The starting design was a 116-residue nanobody set against a largely helical face of an anti-sigma factor antagonist from the Terrabacteria group.

Target sequence: MAPISVTLARRDPPAAVVALVGEHDAYSSERLENELTVLLEEGLRIVVDLRDATFIDSTTLGVLLGARQRAEQAGLGFALVLPKDEYAQVHQILELTQLGRAFASFSSLDDGLRAARAGQAARRPSKAA

Starting nanobody, numbered sequentially along its chain: QVQLQESGGGLVQAGGSLRLSCVASGRTLSNDFMVWFRQAPGKERKFVAAILLEFADYAESVKGRFTISRDNAKNTVHLQMNSLKPEDTAVYYCHSVDSTGRDHYWGKGTQVTVSS

Computed backbone of the complex, before any changes:
Amino acid sequence: MAPISVTLARRDPPAAVVALVGEHDAYSSERLENELTVLLEEGLRIVVDLRDATFIDSTTLGVLLGARQRAEQAGLGFALVLPKDEYAQVHQILELTQLGRAFASFSSLDDGLRAARAGQAARRPSKAA
Amino acid sequence: QVQLQESGGGLVQAGGSLRLSCVASGRTLSNDFMVWFRQAPGKERKFVAAILLEFADYAESVKGRFTISRDNAKNTVHLQMNSLKPEDTAVYYCHSVDSTGRDHYWGKGTQVTVSS
Repeated sequence: MAPISVTLARRDPPAAVVALVGEHDAYSSERLENELTVLLEEGLRIVVDLRDATFIDSTTLGVLLGARQRAEQAGLGFALVLPKDEYAQVHQILELTQLGRAFASFSSLDDGLRAARAGQAARRPSKAA
Repeated sequence: QVQLQESGGGLVQAGGSLRLSCVASGRTLSNDFMVWFRQAPGKERKFVAAILLEFADYAESVKGRFTISRDNAKNTVHLQMNSLKPEDTAVYYCHSVDSTGRDHYWGKGTQVTVSS
């Protein structure tokens, strides 16, 4: 079973960091969905930390897309934190499928938490410099 | 051998509608990421729409006019294109990415031409 760990960041507004470590697929996706559902029902902003995820598949991404949609509908934030390595499988599958467009994504946990606490659930257009 | 075949293209007046289909052989699409791209003459290939399970996303230029859907029983993905504009004129390509992201496949494309 691939590890999923939940850490509460209790500053106002409260957020949860859900870290996926290792390989995630259909075997872990029901647990991931249940964890995210409970956190959203408690009114928490969500950061999904993928920095140590070595593999995600369509089942895992489907869970993340559903959770982002529920967070957005509830006025809660939802952010991804991606591996710094641009060639990590997580980056490649998001780029190849064009589904990275659906998420607010960051390279650091601090930026992810800031965005989720601000209620951001989707990627924002870049501002001109 | 995996093959994707697009169909449903053609010539249509501005304001009209077309429904594109992408059918696969050699693999089941139900857990695949399915993406439509289009390429106008002399331009780079551009994203149009994607679907995974029940979740769809669209390029801003087609949002509200185009709808992507899948029929898993027929191993087919559709692109319903309404309120067509001359700017939608392009070859439309179906792109399949398997559930792991390791393998991906392109169709040969179908021409859509929208006359003013």

The nanobody's Phe33 and Leu52 lay against a hydrophobic patch including target Leu61 and Leu99, while CDR3 covered target Leu96 and Thr97. Framework residues Phe37 and Phe47 met target Gln98, and binder Asp57 formed a salt bridge with target Arg101. All structures and outcomes here were computed rather than measured, with each swap's effect inferred from the predicted interface.

## Round 1: F33P

Carrying F33P, the nanobody was probably a stronger binder than the starting design. In CDR1, Phe33 had touched target Ser58, Leu61, Ile93, Thr97 and Leu99; proline kept only Ser58 and Thr97. Binder Ala50 now reached target Leu99, while binder Phe55 left target Gly62. A compact, rigid residue may have let the surfaces settle together better. This variant became the current lead.

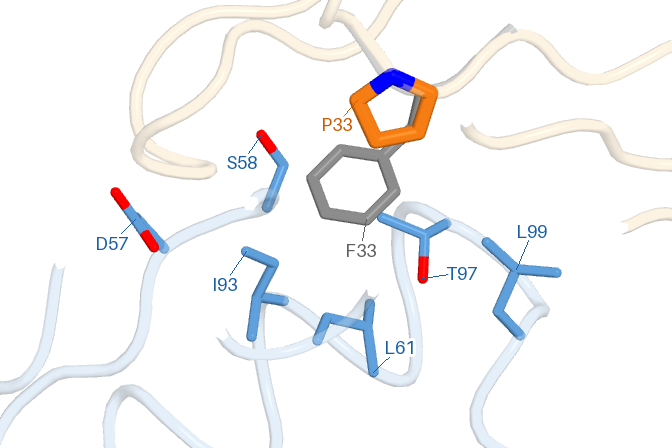
F33P, with the old side chain gray, the new one orange and target residues, including Ser58, Leu61 and Thr97, blue. Each close-up shows one of several predicted models, with close polar atoms joined by dashes; the text follows the consensus of the predictions, so the two can differ.

## Round 2: N31K and D57Q

Computed against the current lead, N31K with D57Q was positive for binding. In that lead, binder Asn31 only grazed target Ser58, and binder Asp57 only brushed target Leu99, Arg101 and Ala102. Lys31 made a backbone hydrogen bond to Ser58, while Gln57 in CDR2 rested on Leu99 and Ala102, nonpolar neighbors that may suit a longer, uncharged side chain. Neither swap could be credited alone, and both were kept.

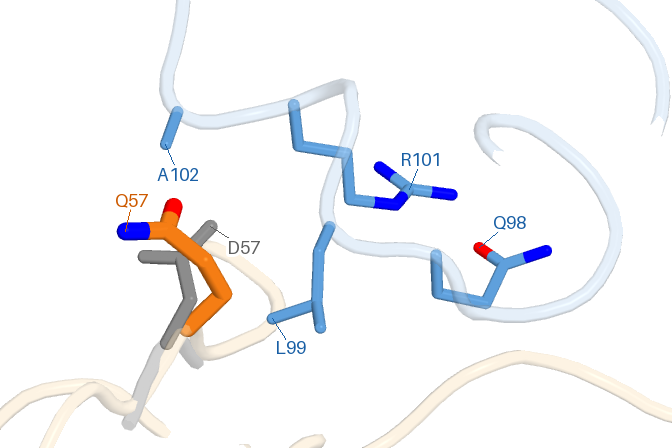
D57Q beside target Leu99, Arg101 and Ala102.

## Round 3: L53F and D98S

Of the current lead and the L53F, D98S variant, the better predicted binder was the variant. Leu53 in CDR2 had hardly reached target Gly62, whereas Phe53 lay against both Thr59 and Gly62. Glycine leaves a helix surface open, which plausibly suits a flat ring. Binder residue 98 made no steady contact in either form, though an indirect contribution remained possible. Both swaps were carried forward.

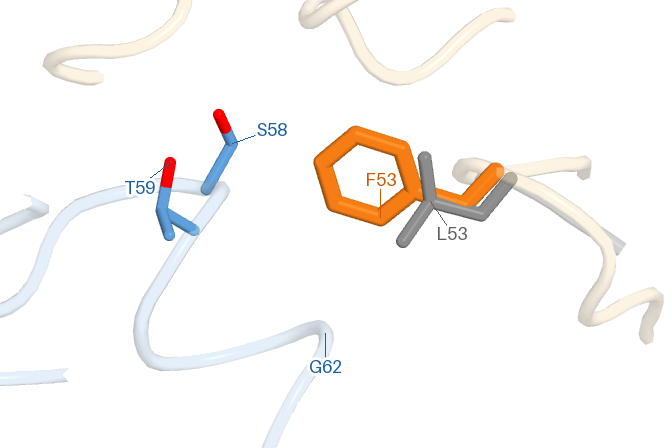
L53F beside target Ser58, Thr59 and Gly62.

## Round 4: P33F and Q57D

The predicted outcome for P33F with Q57D, relative to the current lead, was a loss. Phe33 recovered its wider reach, and Asp57 traded packing on target Leu99 and Ala102 for the Arg101 salt bridge. Despite these and other added contacts, binder Val35 came away from target Thr97 and Gln98, suggesting a shifted fit. Neither swap was kept.

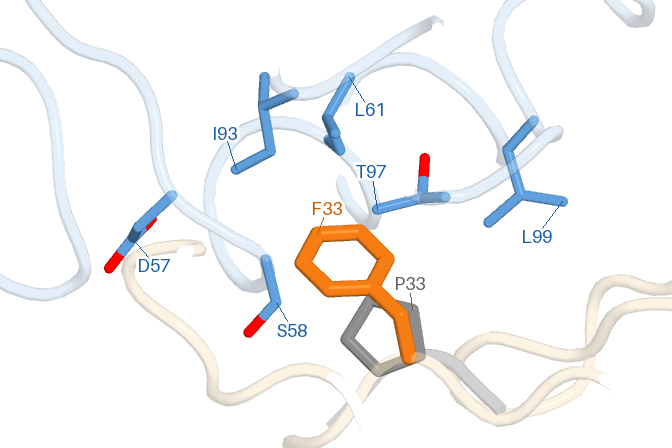
P33F among target Ser58, Leu61, Ile93, Thr97 and Leu99.

## Round 5: P33F

According to the prediction, P33F alone made the binder far worse at holding the target. The ring again reached target Leu61, Ile93 and Leu99, but binder Val35 and Phe37 lost target Gln98, and binder Phe55 lost target Gln69. Its bulk probably pushed other parts of the interface apart, so proline stayed. The milder loss in round 4 suggested that Asp57 partly compensated when Phe33 was present.

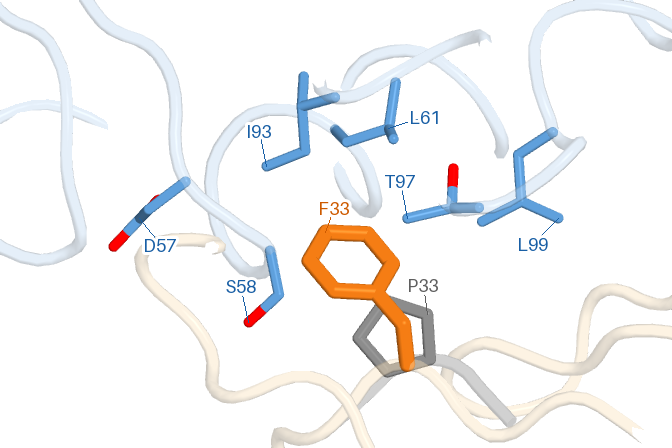
P33F beside target Leu61, Ile93 and Leu99.

## Round 6: A50W and V97W

With A50W and V97W, the nanobody was probably a far weaker binder than the current lead. Binder Ala50 had touched only target Leu99; Trp50 added Leu65 and Gln98, hydrogen bonding to the latter's backbone. Trp97 kept valine's partners, target Leu96 and Thr97, and bonded to the Leu96 backbone. However, binder Val35 lost Thr97 and binder Gln57 lost Leu99. Crowding by either ring or both was a plausible cause, and the pair was dropped.

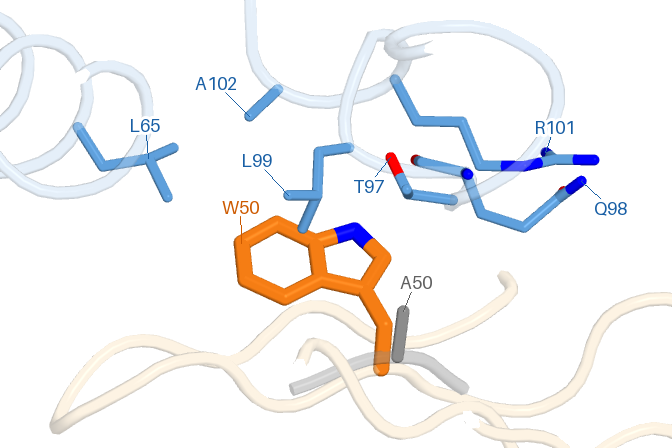
A50W beside target Leu65, Gln98 and Leu99.

## Round 7: V97L and S99F

In the computed comparison with the current lead, V97L with S99F was negative for binding. Leu97 held target Leu96 but lost Thr97, while Phe99 preserved serine's backbone hydrogen bond with target Ser58. Binder Thr100 also slipped off target Phe55. Either swap may have nudged CDR3 out of place, and neither was retained.

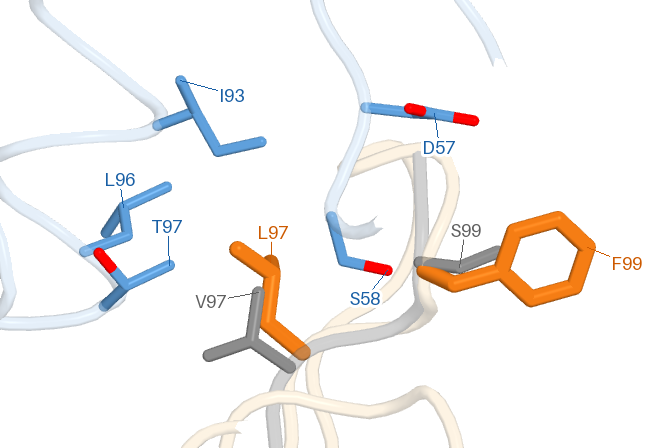
V97L and S99F near target Ser58, Leu96 and Thr97.

## Round 8: F55S and S99K

Between the current lead and the F55S, S99K variant, the lead was by far the better predicted binder. Binder Phe55 had covered target Leu65, Gly66 and Gln69, and binder Ser99 had bonded to target Ser58. The variant could not be placed reliably, so its contacts were unknown. Losing the aromatic cover was a reasonable suspect, but the lysine could not be cleared.

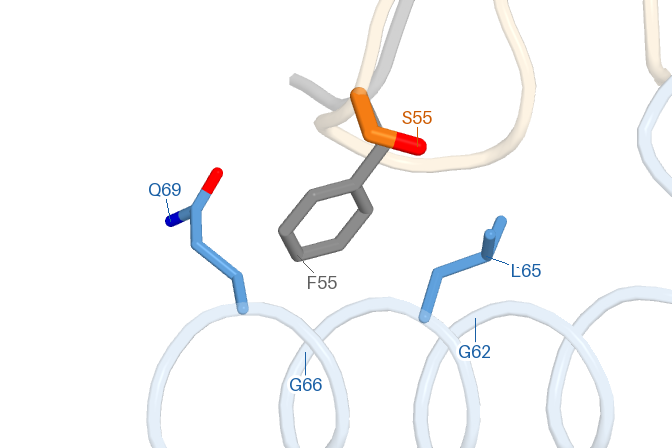
F55S laid onto the earlier design's pose, near target Leu65, Gly66 and Gln69.

## Round 9: H104Q

Against the current lead, the predicted binding outcome for H104Q was a wash. Glutamine leaned on target Leu96 as histidine had, suggesting that this CDR3 contact did not need a ring. His104 stayed.

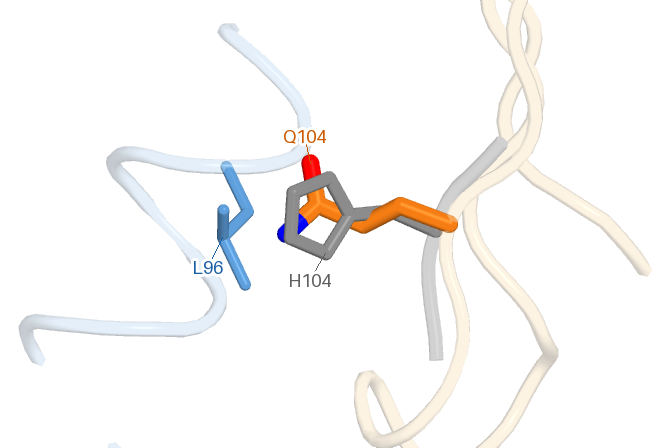
H104Q beside target Leu96.

## Round 10: F53Y and S99R

As modelled, F53Y with S99R left the binder no better or worse at holding the target. Tyr53 kept target Gly62 but lost Thr59. Arg99 retained the backbone bond with target Ser58 and added packing and a salt bridge with target Asp57. The effects may have cancelled, or both may have been small. The current lead stood.

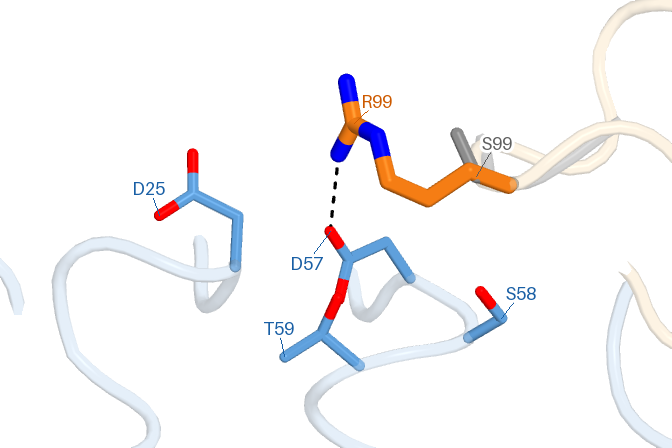
S99R near target Asp57, Ser58 and Thr59.

## Round 11: F55Y

Carrying F55Y, the nanobody probably bound about as well as the current lead. Tyrosine covered the same target residues, Leu65, Gly66 and Gln69. The ring seemed to do the work, with the hydroxyl tolerated but unrewarded, and phenylalanine was retained.

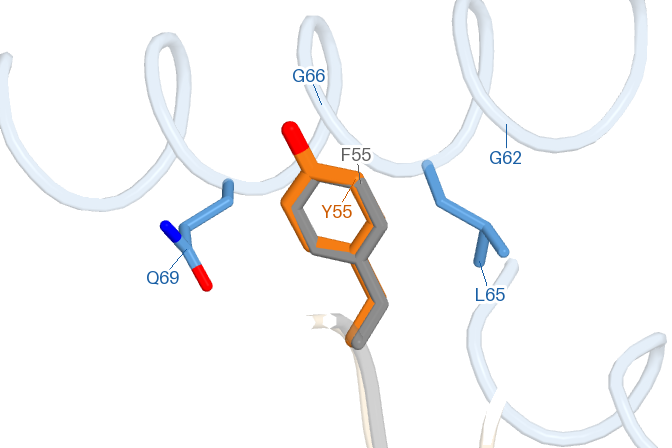
F55Y against target Leu65, Gly66 and Gln69.

## Round 12: S99A

Computed against the current lead, S99A was flat for binding. The hydrogen bond with target Ser58 ran from backbone to backbone and survived, so the serine hydroxyl appeared dispensable. The swap was not adopted.

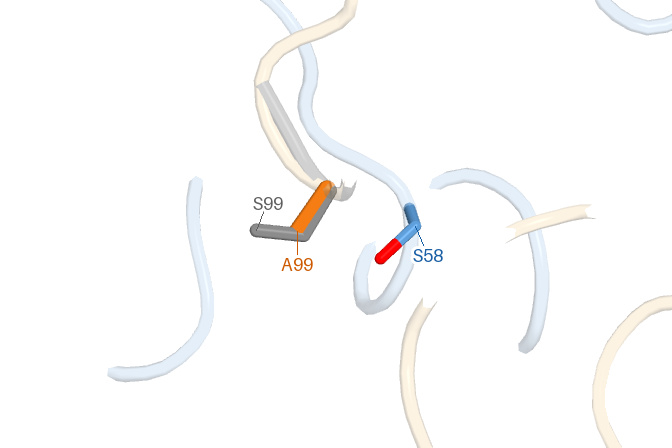
S99A beside target Ser58.

## Round 13: F55V

Of the current lead and the F55V variant, the better predicted binder was the lead. Valine still touched target Leu65 but lost Gly66 and Gln69, and a new contact between binder Leu52 and target Gly62 did not make up for it. Hydrophobicity alone seemed insufficient without a ring's reach along the helix.

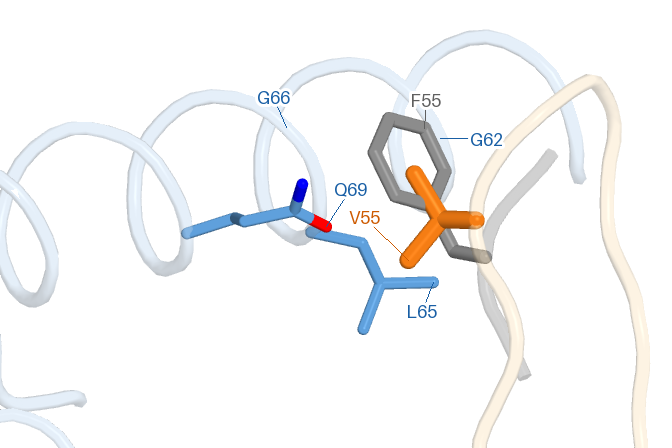
F55V near target Leu65, Gly66 and Gln69.

## Round 14: S99N

For S99N, the predicted outcome relative to the current lead was neither gain nor loss. Asparagine kept the backbone bond with target Ser58 and added no contact, again suggesting that the side chain mattered little. Ser99 remained.

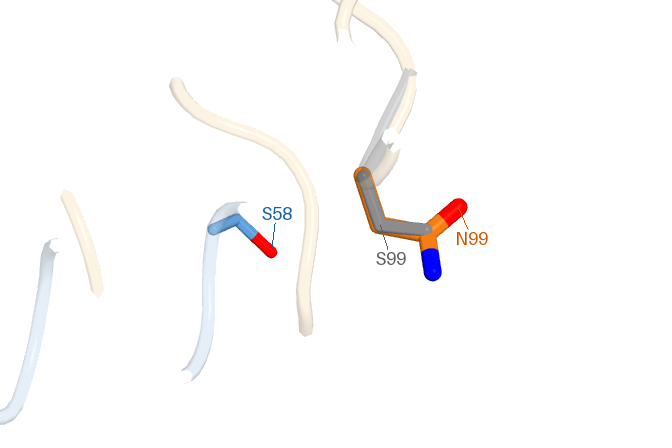
S99N beside target Ser58.

## Round 15: V97I and S99D

According to the prediction, V97I with S99D held the target about as well as the current lead. Ile97 kept both target Leu96 and Thr97, unlike leucine, perhaps because it shares valine's branching close to the backbone. Asp99 preserved the bond with target Ser58. Neither swap was taken up.

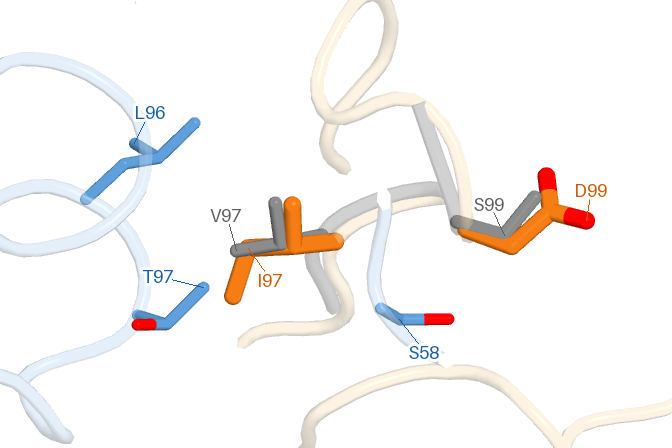
V97I and S99D near target Ser58, Leu96 and Thr97.

## What the target wanted

The best design was the one from round 3, carrying N31K, F33P, L53F, D57Q and D98S. It had a confidently modelled interface and was predicted to bind far better than the start.

Final sequence: QVQLQESGGGLVQAGGSLRLSCVASGRTLSKDPMVWFRQAPGKERKFVAAILFEFAQYAESVKGRFTISRDNAKNTVHLQMNSLKPEDTAVYYCHSVSSTGRDHYWGKGTQVTVSS

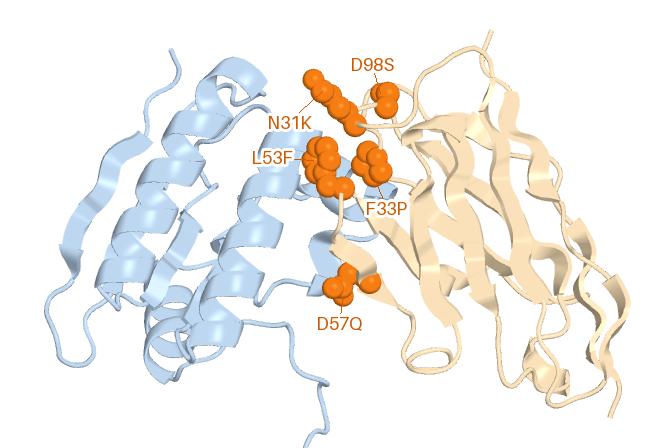
The final complex, with the target pale blue, the binder pale orange and side chains that differ from the start as orange spheres.

The predictions favored compact proline at binder position 33, against target Ser58 and Thr97, and an aromatic ring at binder position 55, across target Leu65, Gly66 and Gln69. Binder Phe53 over target Thr59 and Gly62, binder Gln57 on target Leu99 and Ala102, and binder Lys31 were also favored, though each arrived with a second swap. Binder Val35, Phe37, Phe47 and Leu52 supplied hydrophobic packing but were never varied.

In CDR3, the predictions accepted valine or isoleucine at position 97 and histidine or glutamine at 104, both against target Leu96. Position 99 contributed a backbone bond and tolerated several side chains, though phenylalanine and lysine appeared only in losing pairs. The changes to avoid were phenylalanine at 33, a small residue at 55, and tryptophans at 50 and 97 together. Extra contacts from a bulky side chain did not improve predicted binding when its neighbors lost theirs.